# Mutating a minibinder against a DUF2958 protein

The target is a DUF2958 domain-containing protein from Acidobacteriota.

Target sequence: MPVRDIFPNGVRQSLPPLHSQEGLSDPIVHLKFFTRDADWSWYVTEGSPKGDDFVFFGFVVGLEEEWGHFSLSELTEARGPSGFPIERDLHFKPDRFSRVMAEHRLNAQLEE

Starting minibinder sequence: PFYFYQFLYLAFLQGKGGEPMDVDELENMLENGASPEEIKKVLRSASPNEDTKEKVLELFRKFRKKRRRR

The predicted pose of the binder on its target:
Amino acid sequence: MPVRDIFPNGVRQSLPPLHSQEGLSDPIVHLKFFTRDADWSWYVTEGSPKGDDFVFFGFVVGLEEEWGHFSLSELTEARGPSGFPIERDLHFKPDRFSRVMAEHRLNAQLEE
Amino acid sequence: PFYFYQFLYLAFLQGKGGEPMDVDELENMLENGASPEEIKKVLRSASPNEDTKEKVLELFRKFRKKRRRR
């Protein structure tokens, strides 16, 4: 199966621009990307076009937990250890970062 | 450009080569500004094992720390 578009134009248009939530203590997370084979998650709060690419800002739970910028080209090129592409969580609904992380940590505990 | 160096670790974990990562070569490539494609090709061509995983992690943390803030 070809890799599906993880960031279609409709979703791109819904995302606030970079820096738009800077300074908020509990920003809205609008999108979630994840790996099925490595337990990595990208919780996106903002993004803007840059050249022919797109740059996101969000909270990443992967090697370490950290806020950071990452690009669409980085996401689309990356693969998990078993070769699976990064996917967008189609059931994710925008919510405050605090609630998103509470749910994330609950789900991690249930899988132990 | 590498916006987020944690993607390099995913490429390393994906590695399917028969030989362990040459950590000195990787460090030299990072210090000299090798392209993302060149670095990921080397990472994917190596075998991730326990000894090299820790050394690679230390190297990525070192490279990340050179960026003060964003």

All structures and binding effects here are computed predictions, not measurements.

## K40G

Problem: Our template, the best design so far, is initially the starting binder. Its K40, in helix 3, forms a salt bridge with target E77. Does K40G compromise recognition?

Solution: Yes, predicted recognition suffers, so K40 stays. The mutant cannot be placed reliably on the target, but glycine removes a complementary charge and may also loosen the helix.

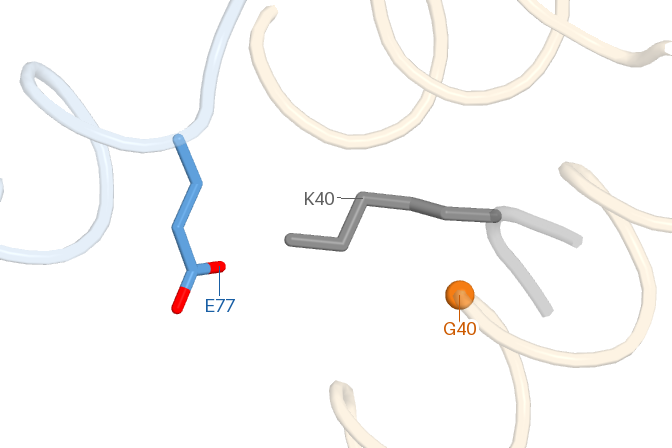
K40G beside target E77, with the old side chain gray, the new residue orange and the target blue. Only one of the repeated predictions is pictured each time, with dashes for its possible hydrogen bonds; a bond that most other predictions lack is treated as absent in the text.

## S47K

Problem: Binder S47 sits in a loop with no lasting target contact. Is S47K favourable or unfavourable for binding?

Solution: Neither; it looks neutral in the prediction. The lysine finds no steady partner either, and the template stays.

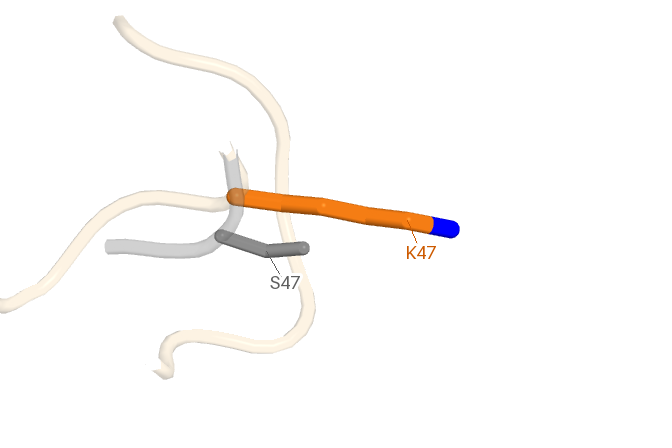
S47K, with no target residue near enough to draw.

## R61Y

Problem: Binder R61, in helix 4, forms a salt bridge with target E64. Does R61Y enhance binding?

Solution: No, predicted binding is about the same, and R61 stays. Tyrosine only grazes target L63 and E64, and binder Y3 and F4 lose their backbone hydrogen bonds to target E74. Those bonds and the salt bridge appear dispensable.

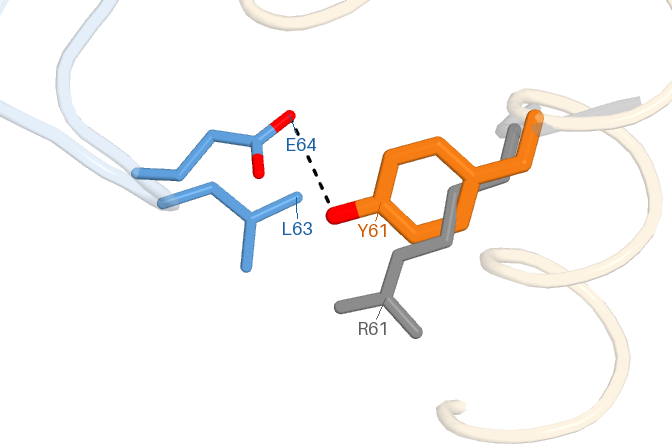
R61Y near target L63 and E64.

## Y3D+K40A+R44K

Problem: Binder loop residue Y3 hydrogen-bonds to target K50 and E74 and rests against V55, H69, F70 and S71. Binder K40 and R44 both pair with target E77. Y3D+K40A+R44K: good idea or bad idea?

Solution: Bad idea; predicted binding drops sharply, leaving no trustworthy pose. Losing an aromatic ring while becoming more negative beside an acidic surface is a plausible cause.

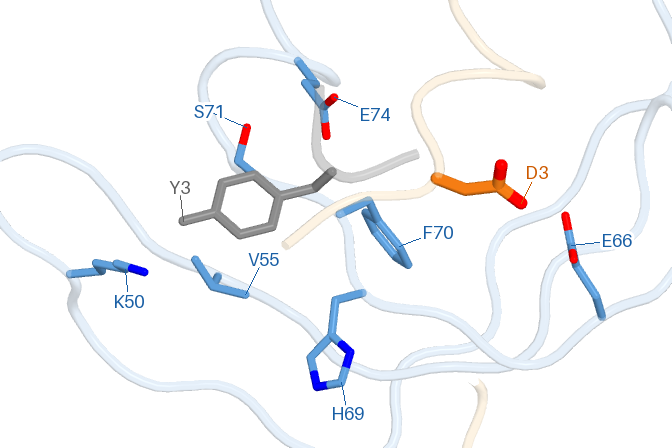
Y3D overlaid on the template pose, near target K50, H69, F70 and E74.

## F2K+Y3K+R64K

Problem: Binder F2 skims target E74, binder Y3 lies against target H69 and F70, and binder R64, in helix 4, pairs with target E64 and E66. Does F2K+Y3K+R64K compromise recognition?

Solution: Yes, modelled recognition weakens, and the new contacts are uncertain. Extra positive charge may be a poor substitute for aromatic packing, even beside acidic residues.

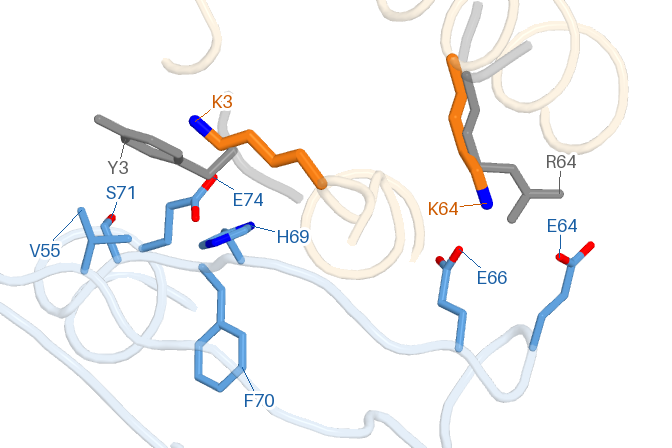
Y3K and R64K overlaid on the template pose, near target E64, E66, F70 and E74.

## Y3F+L10Y+R61F

Problem: Binder L10, in helix 1, nestles against target W40 and W42, while binder Y3 and R61 bond to target K50 and E64 respectively. Is Y3F+L10Y+R61F favourable or unfavourable?

Solution: Strongly unfavourable in the prediction, with no dependable pose. Tyrosine may crowd the tryptophans, but the mutant also sheds polar groups elsewhere, so no single mutation takes the blame.

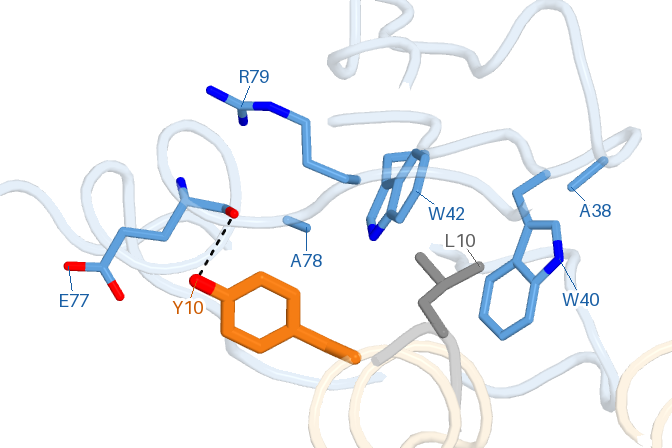
L10Y among target W40, W42 and A78.

## F2R+Y9L+Q14Y

Problem: In binder helix 1, Y9 touches target W40 and L63, and Q14 touches target R79. Binder F2 brushes target E74. Does F2R+Y9L+Q14Y enhance binding?

Solution: No, it reduces predicted binding. The contacts are unresolved, though leucine may cover the target's hydrophobic patch less well than a broad tyrosine ring.

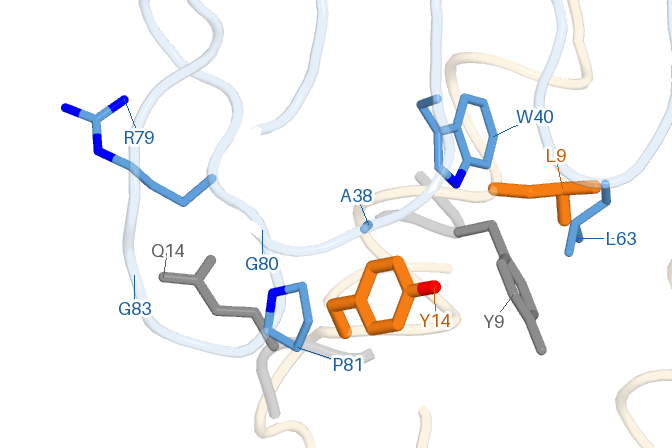
Q14Y and Y9L near target W40, L63, R79 and P81.

## F2K+Y3W+L10A

Problem: Binder F2 and Y3 lie beside target E74, and binder L10 meets target W40 and W42. Is F2K+Y3W+L10A a good idea for binding?

Solution: Bad idea; computed binding drops and no clear pose emerges. Alanine is probably too short to replace leucine's packing, and the loop mutations may add to the cost.

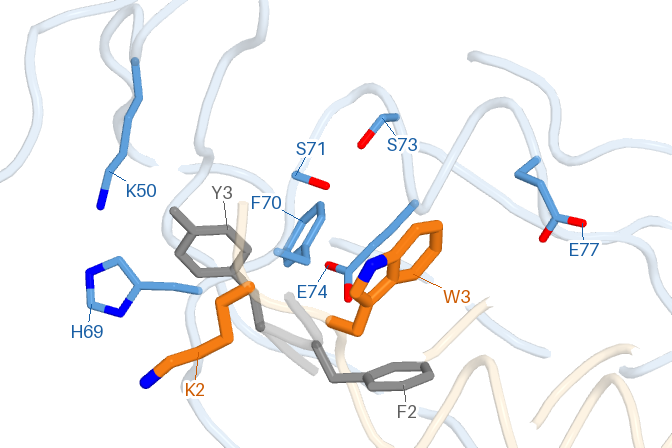
Y3W and F2K overlaid on the template pose, near target K50, F70 and E74.

## F4S+L10W+R70L

Problem: Binder loop residue F4 leans on target V60, E66 and F70. Binder L10 meets the target tryptophans, and the binder's terminal R70 grazes target H69. Does F4S+L10W+R70L compromise recognition?

Solution: Yes, predicted recognition is compromised, and the starting design remains the template. Tryptophan may be too bulky here, but without a reliable pose that is conjecture.

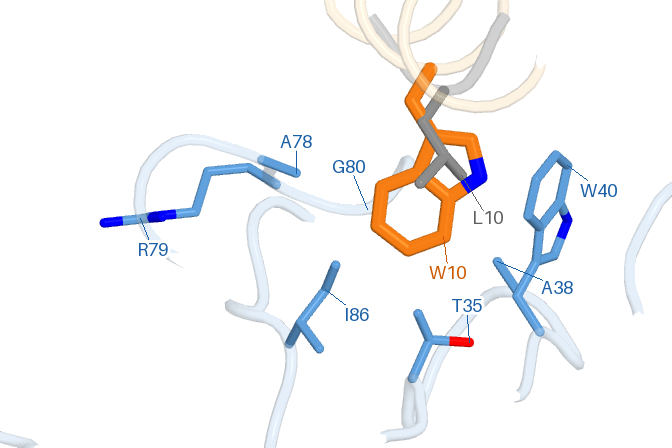
L10W near target T35, W40, A78 and I86.

## F4N+P36Q+L57A

Problem: Binder F4 contacts target V60, E66 and F70. P36, in binder helix 3, has no steady partner, and L57, in helix 4, touches target L63. Is F4N+P36Q+L57A favourable or unfavourable?

Solution: Favourable, with a large predicted gain, and this mutant becomes the template. The new residues make only glancing contacts: N4 with target H69, F70 and E74, Q36 with E74, and A57 with L63. These hardly explain the gain.

Helix 1 may sit better, since binder Q6 now hydrogen-bonds to target W40 and touches V60, while binder L13 also reaches W40. The three mutations share the credit.

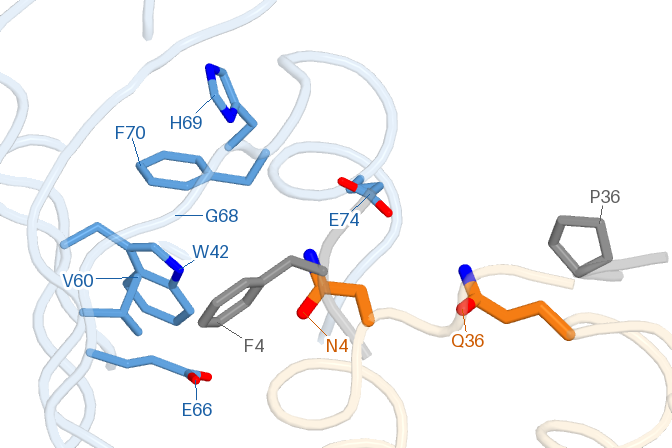
F4N and P36Q near target V60, H69, F70 and E74.

## F7A

Problem: Binder F7, in helix 1, sits among target W42, F70, E74, L75 and A78. Does F7A enhance binding over the new template?

Solution: No, it greatly reduces predicted binding, and no convincing pose remains. The ring probably anchors the binder in a largely hydrophobic pocket that a methyl group cannot fill.

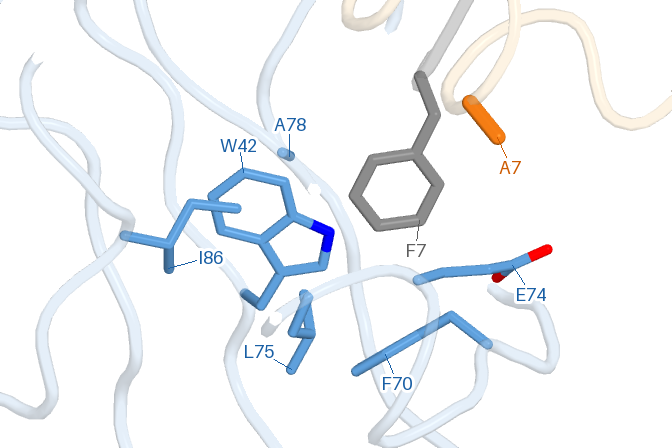
F7A among target W42, F70, L75 and A78.

## Q6S

Problem: Binder Q6, in helix 1, touches target V60 and hydrogen-bonds to W40, E66 and the backbone of L63 and E64. Q6S: good idea or bad idea?

Solution: Bad idea; expected affinity falls steeply. Serine touches target W40 but keeps none of those bonds, probably because it is too short. New hydrogen bonds from binder N4 and Q36 to target E74 do not compensate.

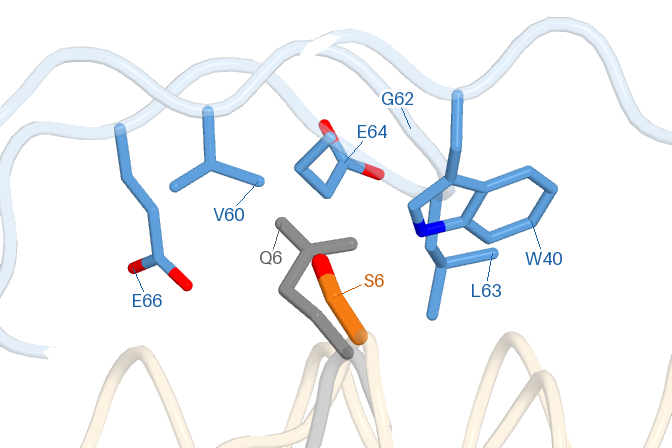
Q6S near target W40, L63, E64 and E66.

## Q6P+E25K+N49T

Problem: Binder Q6 bonds to the target loop at L63 and E64, whereas binder E25 (helix 2) and N49 (a loop) have no stable target contacts. Does Q6P+E25K+N49T compromise recognition?

Solution: Yes, modelled recognition declines. Proline rests against target W40 and V60 without hydrogen bonds, while binder K25 and T49 remain unengaged. Losing the loop bonds is the likeliest cause, though it is not isolated here.

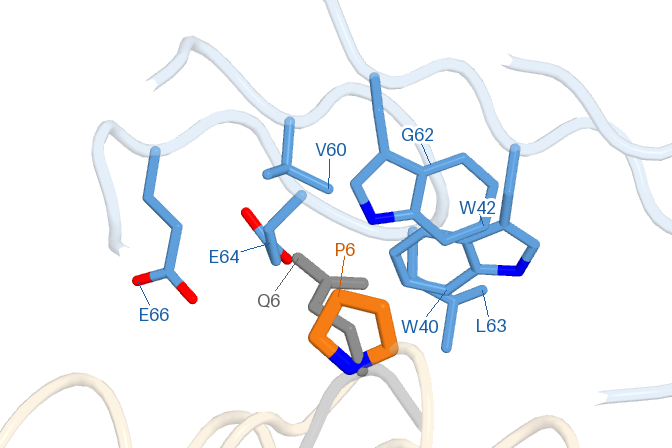
Q6P near target W40, V60 and L63.

## K40S

Problem: Binder K40 still forms its salt bridge with target E77. Is K40S favourable or unfavourable?

Solution: Unfavourable, by prediction. Serine makes no lasting contact, and binder R44 loses its own bridge to E77. Together with K40G, this suggests that the lysine helps hold helix 3 against the target.

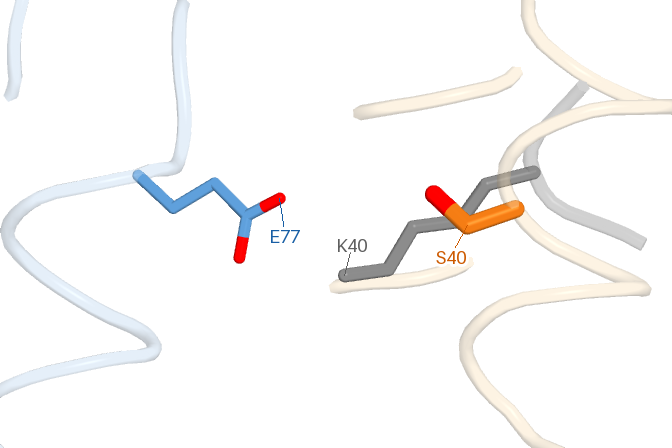
K40S beside target E77.

## Q6E+A57R+R64Y

Problem: Binder Q6 bonds to the target loop, binder A57 grazes target L63, and binder R64 touches target E64 and pairs with E66. Does Q6E+A57R+R64Y enhance binding?

Solution: No, predicted binding is essentially unaltered, so the template stays. Binder E6 keeps the hydrogen bonds to target W40 and the loop backbone, and R57 leans on target L63. Binder Y64 touches target E64 and E66 without a salt bridge. Gains and losses may cancel.

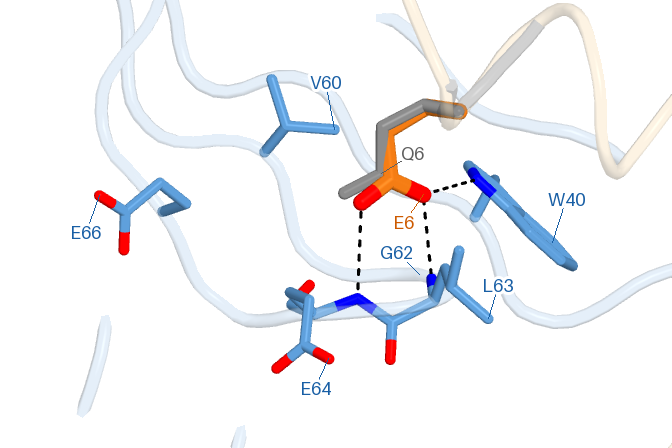
Q6E in the triple mutant, near target W40, L63 and E64.

## Q6V+F7I+L10W

Problem: Binder Q6 holds the target loop, F7 fills the pocket by target W42 and F70, and L10 meets target W40 and W42. Q6V+F7I+L10W: good idea or bad idea?

Solution: Bad idea; computed binding drops heavily and the pose shifts. Binder W10 spreads across target T35, W40, W42, A78 and I86, but I7 reaches only target V60 and F70. Binder V6 packs without hydrogen bonds, and K40 loses its salt bridge. Broader packing apparently cannot replace these specific interactions.

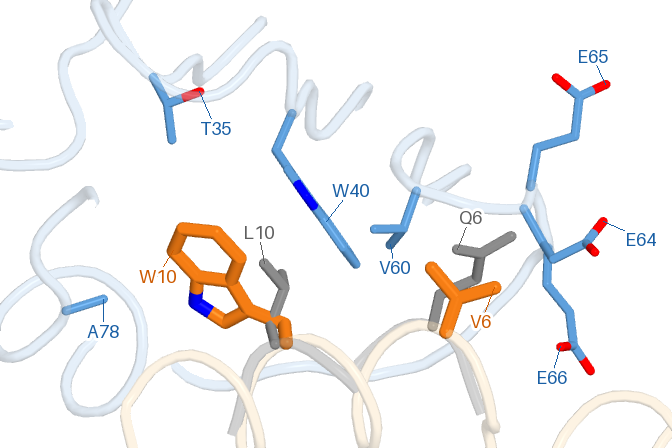
Q6V and L10W near target T35, W40, V60 and E66, with the template overlaid on the new pose.

## R61K

Problem: Binder R61 lies against target E64 and forms a salt bridge with it. Does R61K compromise recognition?

Solution: No, predicted recognition is about the same, and R61 stays. Lysine keeps the bridge and also touches target L63. Since tyrosine is neutral in the earlier template, this position seems tolerant.

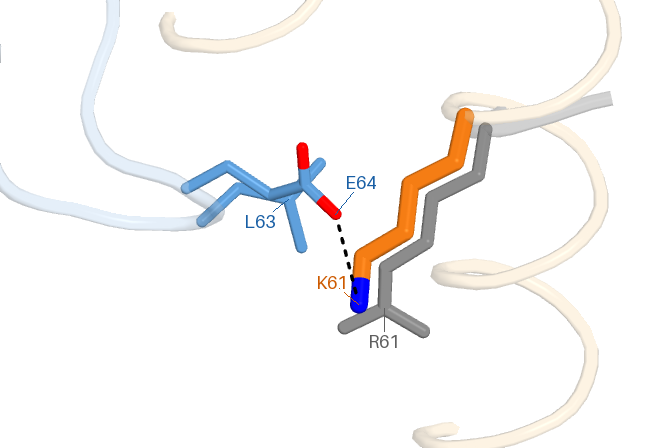
R61K near target L63 and E64.

## Y9V+L13K+R64Q

Problem: Binder Y9 and L13, in helix 1, both cover target W40, and Y9 also meets target L63. Binder R64 pairs with target E66. Is Y9V+L13K+R64Q favourable or unfavourable?

Solution: Very unfavourable in the model, with no reliable placement. Less hydrophobic cover over W40 and the loss of a salt bridge could both contribute.

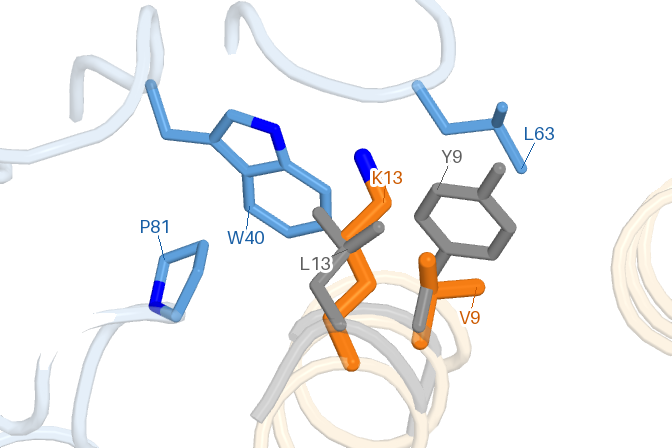
Y9V and L13K near target W40, L63 and P81.

## Q6E

Problem: Binder Q6 hydrogen-bonds to target W40, E66 and the backbone of L63 and E64. Does Q6E alone enhance binding?

Solution: Yes, it enhances predicted binding and joins the template. Glutamate gives up the bond to target E66, keeps the others, and nestles against target W40, V60, G62 and L63. Binder Q36 gains a hydrogen bond to target E74, and A57 settles against target L63.

Glutamate has glutamine's reach, and its carboxylate probably accepts hydrogen bonds from backbone and tryptophan NH groups more strongly. The neutral triple mutant suggests that A57R, R64Y or both offset this benefit.

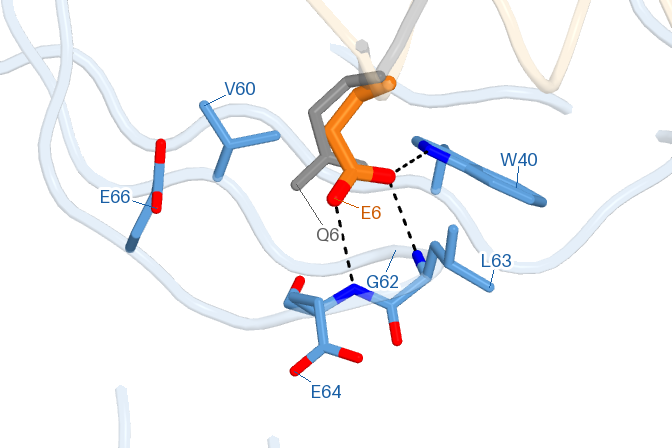
Q6E near target W40, V60, G62, L63 and E64.

## What this target wants from a binder

The best design is F4N+Q6E+P36Q+L57A, with a confidently modelled interface and far better predicted binding than the start.

Final sequence: PFYNYEFLYLAFLQGKGGEPMDVDELENMLENGASQEEIKKVLRSASPNEDTKEKVAELFRKFRKKRRRR

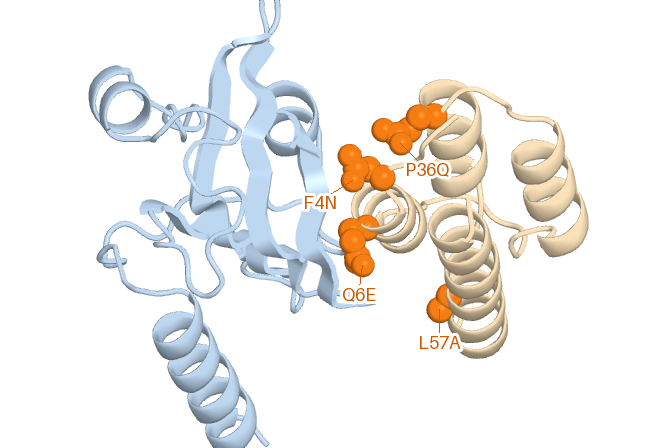
The final complex, with the target pale blue, the binder pale orange and the mutated side chains as orange spheres.

The predictions favour an interface built on binder helix 1. Position 6 needs a hydrogen-bond acceptor long enough to reach target W40 and the backbone of L63 and E64, with glutamate ahead of glutamine. Position 7 suits phenylalanine, in the pocket by target W42, F70 and L75. Binder Y9, L10 and L13 give target W40 hydrophobic cover, though their value is inferred only from combined mutations.

Around this core, the predictions favour positive residues facing the target's glutamates, most clearly binder K40 at target E77, which R44 also engages. Binder R64, R67 and R68 pair with target E66 in the final model, while position 61 tolerates change. Binder N4, Q36 and A57 are favoured as a set.

The changes to avoid are short or nonpolar side chains at binder position 6, removing the ring at 7 and removing the charge at 40. Every mutant that enlarges or shrinks L10 is also predicted to bind less well, always alongside other mutations, so leucine remains the safest choice there.